Scientist: What is the target, and where does the binder sit?

Colleague: It is a response regulatory domain-containing protein. The site combines a largely nonpolar helical surface with an adjoining loop. All structures and binding outcomes here come from computation, not measurement.

Scientist: Here is the target sequence: MDHVDHVMIVDDDREIRALAGNFLKKNGLAVTLAADGRQMRSLLESLSVDLIVLDIMMPGDDGLVLCRELRSGKPRRIPLLLLTARSDDMDRVIGLEMGADDYLVKPFSVIELLARLQALVRREPAGTTRLS

And the starting minibinder: EEEEEEEDEEEEEEEEIIEDIIYNLKFYALQMPKNSEEREKVKELIEEIEENASSLEEVKEYLEDFIEKNGEFTDVVDFMYYLLAYIDAAEEEQ

How do they meet?

Colleague: Mostly through binder helix 1, which lies against target I16, L19, F23, V110 and the loop from P107 to S109. Binder F27 touches much of this patch, Q31 hydrogen-bonds to the backbone of target F108, and helix 4 adds contacts alongside. Each trial makes swaps in the template, the best binder so far.

Scientist: What does S54→K do in the first trial?

Colleague: Predicted affinity holds steady, so the template stays. Neither serine nor lysine makes lasting target contact from this binder loop.

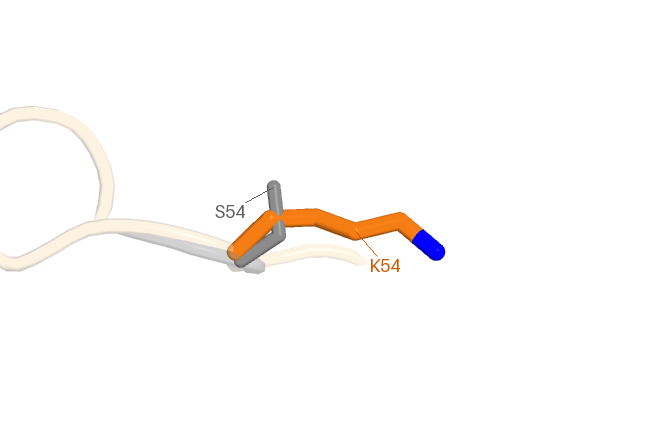
S54→K, with the old binder laid onto the new pose, the old side chain gray and the new orange; target residues, blue in close-ups, are too distant to appear. These views use one predicted model apiece and draw its polar contacts as dashes; a bond that most other predictions lack is treated as absent in the text.

Scientist: And Y28→F, in helix 1?

Colleague: There is no predicted gain or loss, and it isn't kept. Either ring rests against target P107, suggesting that the hydroxyl adds little.

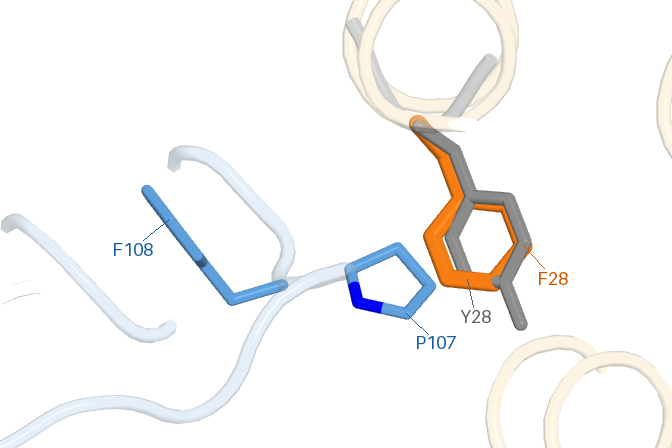
Y28→F beside target P107 and F108.

Scientist: How does Y23→M fare?

Colleague: Predicted binding is about the same, and tyrosine stays. It touches target L19, F23 and V110 and hydrogen-bonds to the L19 backbone. Methionine keeps only F23 and V110, so that bond appears dispensable.

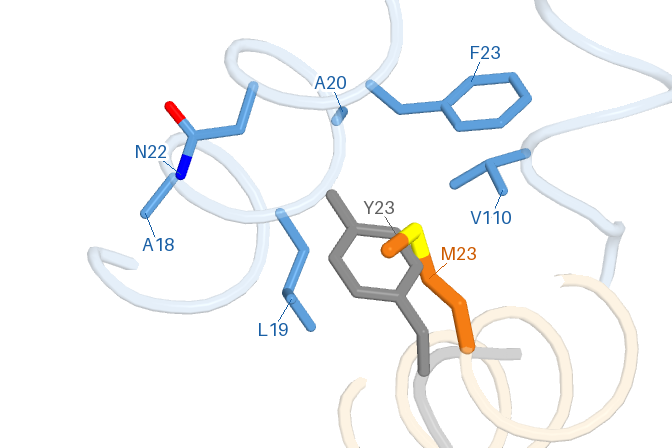
Y23→M with target L19, F23 and V110.

Scientist: What about D75→I, in helix 4?

Colleague: Predicted affinity is level, leaving the template alone. Aspartate forms a salt bridge with target R86, while isoleucine finds no steady partner. Perhaps water competes for those charges, making the bridge worth little.

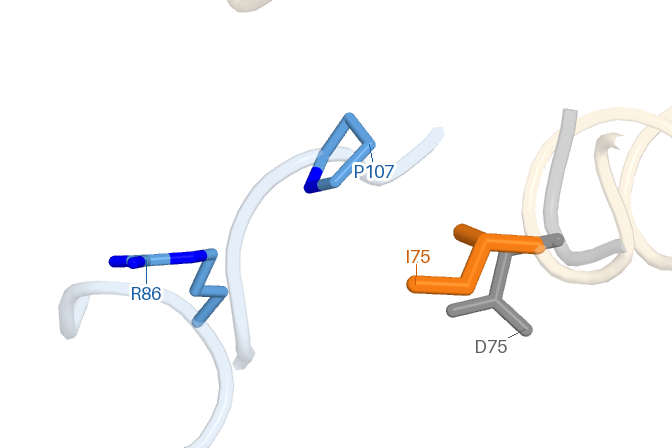
D75→I near target R86 and P107.

Scientist: What comes of Y23→G + F27→I + Y28→E?

Colleague: A predicted loss, so the set is dropped. Three binder rings that covered the target from L19 and F23 across to P107 disappear, and the variant's placement is uncertain. Losing so much nonpolar surface is a plausible cause, but no swap can be singled out.

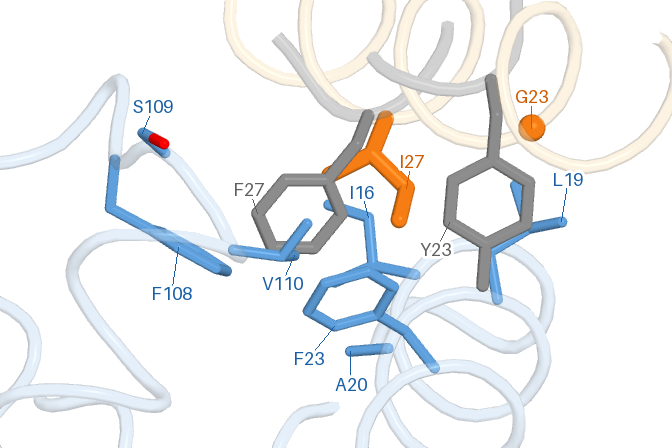
F27→I and Y23→G with target I16, L19, F23, F108 and V110.

Scientist: And Y28→H + L30→N + Y82→M?

Colleague: These are predicted to impair binding and are discarded. In the template, Y28 meets target P107, L30 meets E15 and L19, and Y82, in helix 4, grazes I111. More polar residues at 28 and 30 may suit those surfaces poorly, though there is no reliable structure to check.

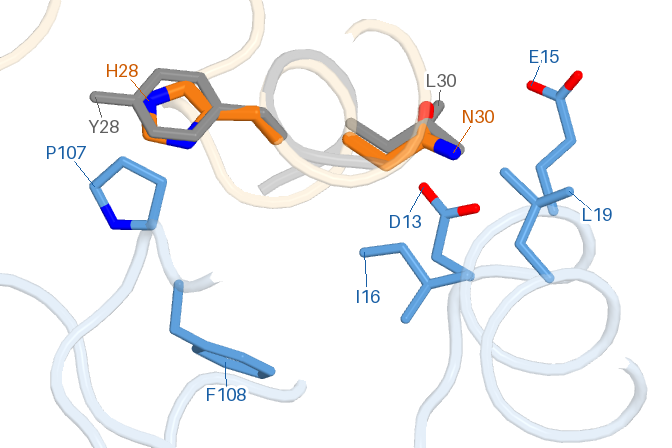
L30→N and Y28→H laid onto the earlier pose, near target E15, L19 and P107.

Scientist: How about F27→K + L30→F + Y82→F?

Colleague: Predicted affinity falls, and the template stands. Binder F27 normally nestles among target I16, L19, A20, F108, S109 and V110, where burying a lysine's charge would be costly. That remains an inference, since the pose is uncertain and two other swaps come with it.

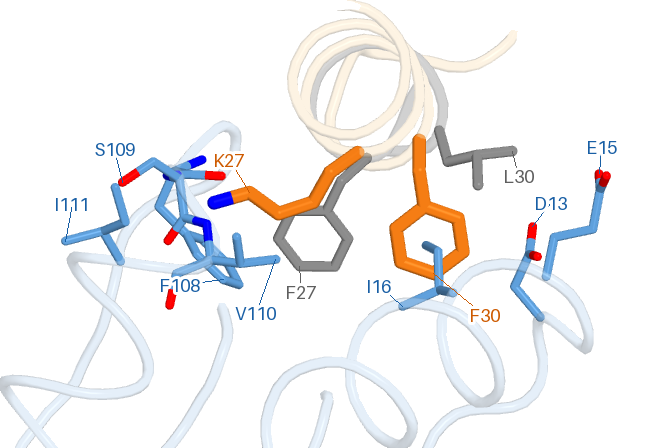
F27→K and L30→F laid onto the earlier pose, near target E15, I16, F108 and V110.

Scientist: What happens with Y23→H?

Colleague: Predicted binding barely moves, so it isn't adopted. Histidine reproduces tyrosine's packing on target L19, F23 and V110, along with the backbone hydrogen bond. The position seems to accept several fairly large side chains.

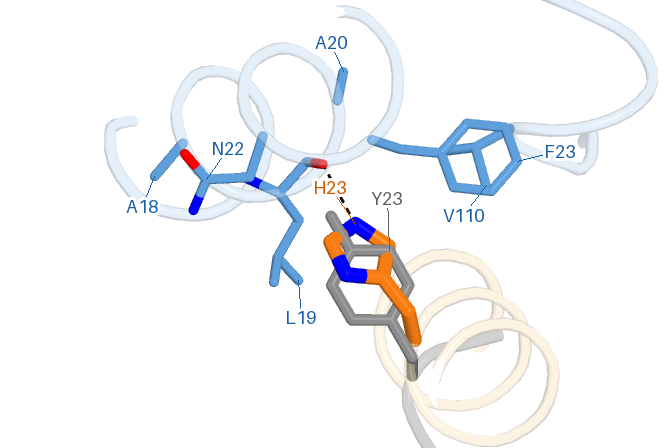
Y23→H with target L19, F23 and V110.

Scientist: And D75→P?

Colleague: It is predicted to be neutral, and the template is unchanged. The salt bridge to target R86 again vanishes without evident cost. Elsewhere, binder N24 gains a hydrogen bond to the backbone of target I111, with no net benefit.

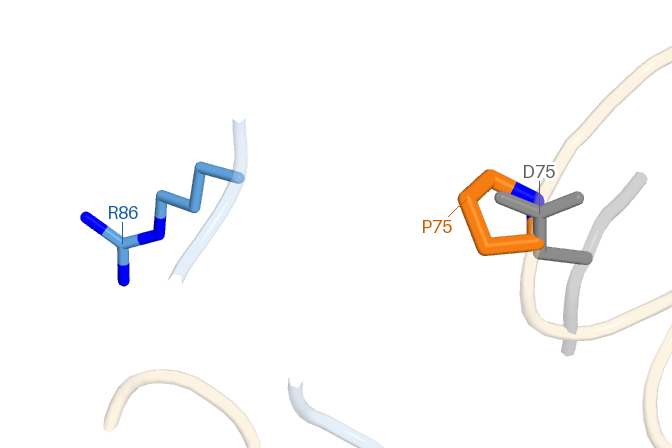
D75→P near target R86.

Scientist: What does N24→A do, in helix 1?

Colleague: Predicted affinity rises sharply, and this becomes the template. Asparagine only brushed target S109 and V110, whereas alanine sits against I111. Binder D20 also gains contact with target F23, and binder Y82 with target E112. A small, helix-favoring side chain probably lets the surfaces settle together without burying a polar amide.

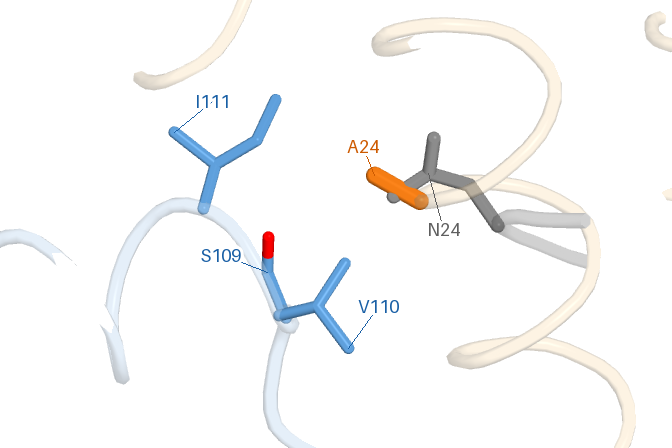
N24→A with target S109, V110 and I111.

Scientist: On that template, what about Y28→F + D65→A + Y82→F?

Colleague: The combination is predicted to destabilize the complex, so it is set aside. Binder residue 28 still touches target P107 and F108, and residue 65, in helix 3, has no steady target contact either way. F82 keeps target I111 and E112 and adds S109, while binder L30 shifts from target I16 to L19. These contacts don't explain the loss. Y28→F was neutral on the earlier template, which casts some suspicion on the other two.

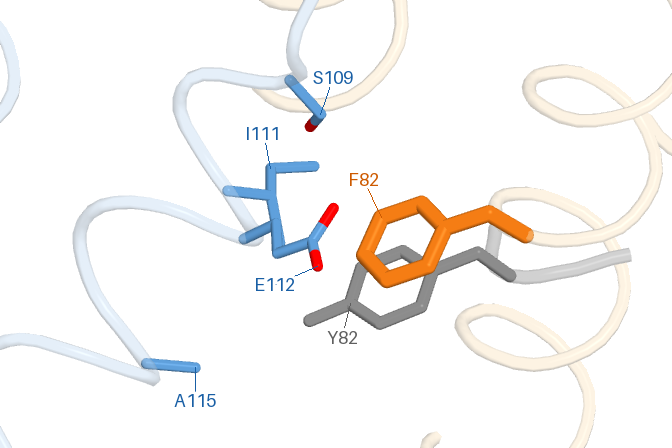
Y82→F with target S109, I111 and E112.

Scientist: How does L30→G turn out?

Colleague: It brings a predicted loss, and leucine stays. Glycine gives up the packing against target E15 and I16, and binder Q31 also loses touch with I16. Glycine may loosen the helix as well.

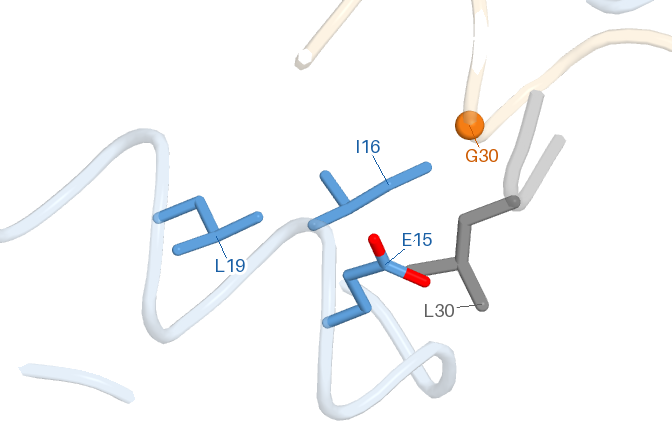
L30→G with target E15, I16 and L19.

Scientist: And Y28→F + F79→Q + Y86→F?

Colleague: This set is predicted to improve binding, and all three swaps enter the template. In helix 4, F79 simply leaned on target S109. Glutamine keeps that contact and hydrogen-bonds to S109 and E112, polar partners that suit its amide. Binder F28 still meets target P107 and F108, and F86, like the tyrosine before it, meets I111. The new bonds are an appealing explanation, but no trial isolates them.

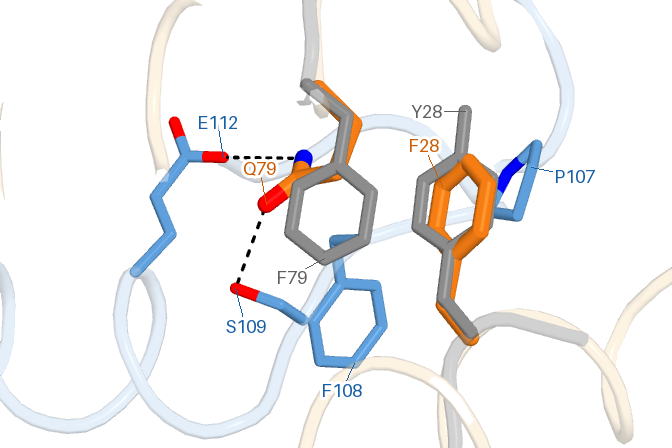
Y28→F and F79→Q with target P107, F108, S109 and E112.

Scientist: What about D20→E, in helix 1?

Colleague: Predicted affinity drops, so aspartate is retained. Both side chains touch target F23, but only aspartate forms a salt bridge with target K26. The extra carbon apparently puts the same charge in a less useful place.

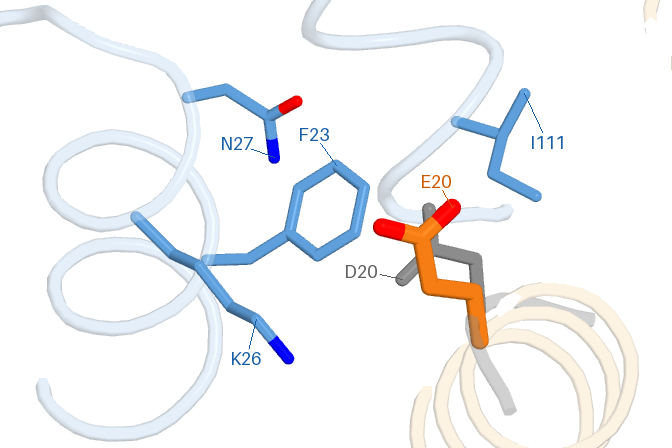
D20→E with target F23 and K26.

Scientist: And L30→A?

Colleague: That is predicted to impair binding and isn't carried forward. Alanine reaches target E15 but not I16, and binder M32 loses target P107. Since alanine favors helices, this and the glycine result suggest that leucine's reach matters.

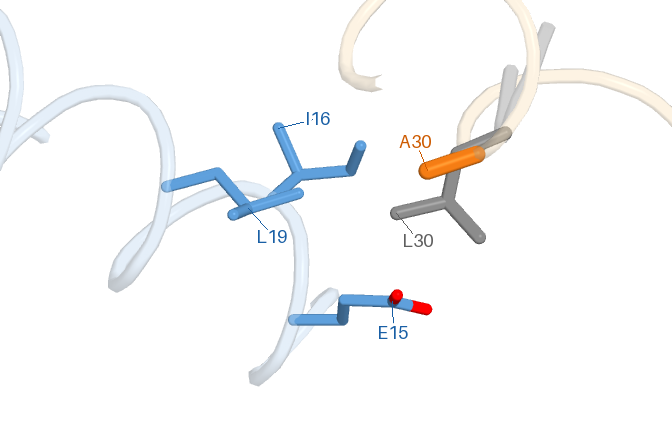
L30→A with target E15, I16 and L19.

Scientist: What is the result of A24→R?

Colleague: A large predicted loss, so alanine remains. It fits against target I111, whereas the arginine variant cannot be placed with confidence. A long, charged side chain probably has no room there, consistent with alanine also outdoing asparagine.

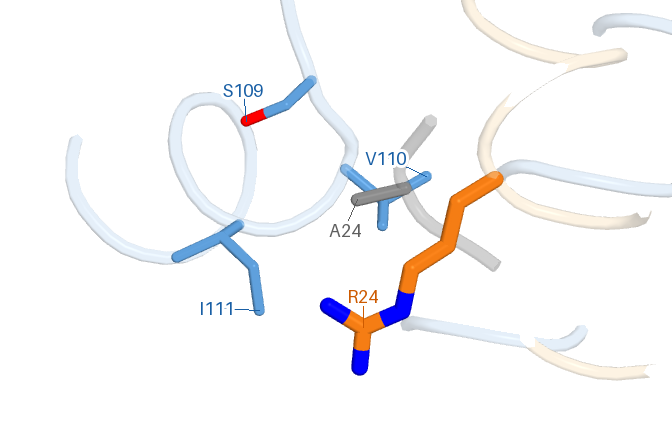
A24→R with target S109, V110 and I111.

Scientist: How does Y23→M + F27→Y + F28→I compare?

Colleague: Predicted affinity is essentially unchanged, and the template holds. Binder M23 touches target L19 and F23 but gives up V110 and the backbone bond. Y27 keeps all of phenylalanine's partners, and I28 trades target P107 and F108 for S109. Binder Q79 leaves S109 and, with D75, meets target P107, while binder L30 adds target L19. The interface seems able to rearrange, though gains and losses could be cancelling.

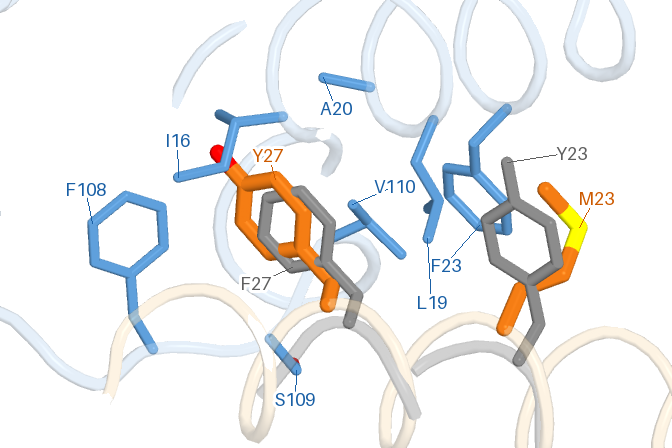
F27→Y and Y23→M with target I16, L19, F23, F108 and V110.

Scientist: Which design is best overall?

Colleague: The one carrying N24→A + Y28→F + F79→Q + Y86→F. It shows a large predicted gain over the start, with a confidently modelled interface.

Its sequence is: EEEEEEEDEEEEEEEEIIEDIIYALKFFALQMPKNSEEREKVKELIEEIEENASSLEEVKEYLEDFIEKNGEFTDVVDQMYYLLAFIDAAEEEQ

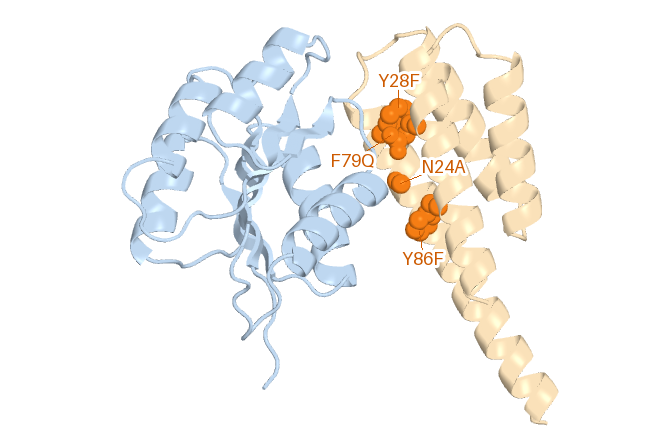
The final complex, with the target pale blue, the binder pale orange and the side chains that differ from the start as orange spheres.

Scientist: So what does this target want from a binder?

Colleague: The predictions favor a helix that fits closely against its nonpolar patch. The clearest preference is alanine at binder position 24, against target I111. Around it, the favored designs have an aromatic ring at 27 between target L19 and F108, leucine at 30 reaching target I16, and a nonpolar contact at 28 along the target loop. Binder position 23 accepts tyrosine, histidine or methionine.

Among polar contacts, the predictions favor aspartate at binder position 20 for target K26. The best design also has Q31 bonded to the target F108 backbone, Q79 bonded to target S109 and E112, and rings at 82 and 86 on target I111, though none of these is tested alone. Binder positions 54 and 75 appear to matter little.

The predictions argue against bulky or polar residues at binder position 24, shrinking 30, lengthening the acid at 20, and, less certainly, stripping rings from helix 1 or putting a charge at 27.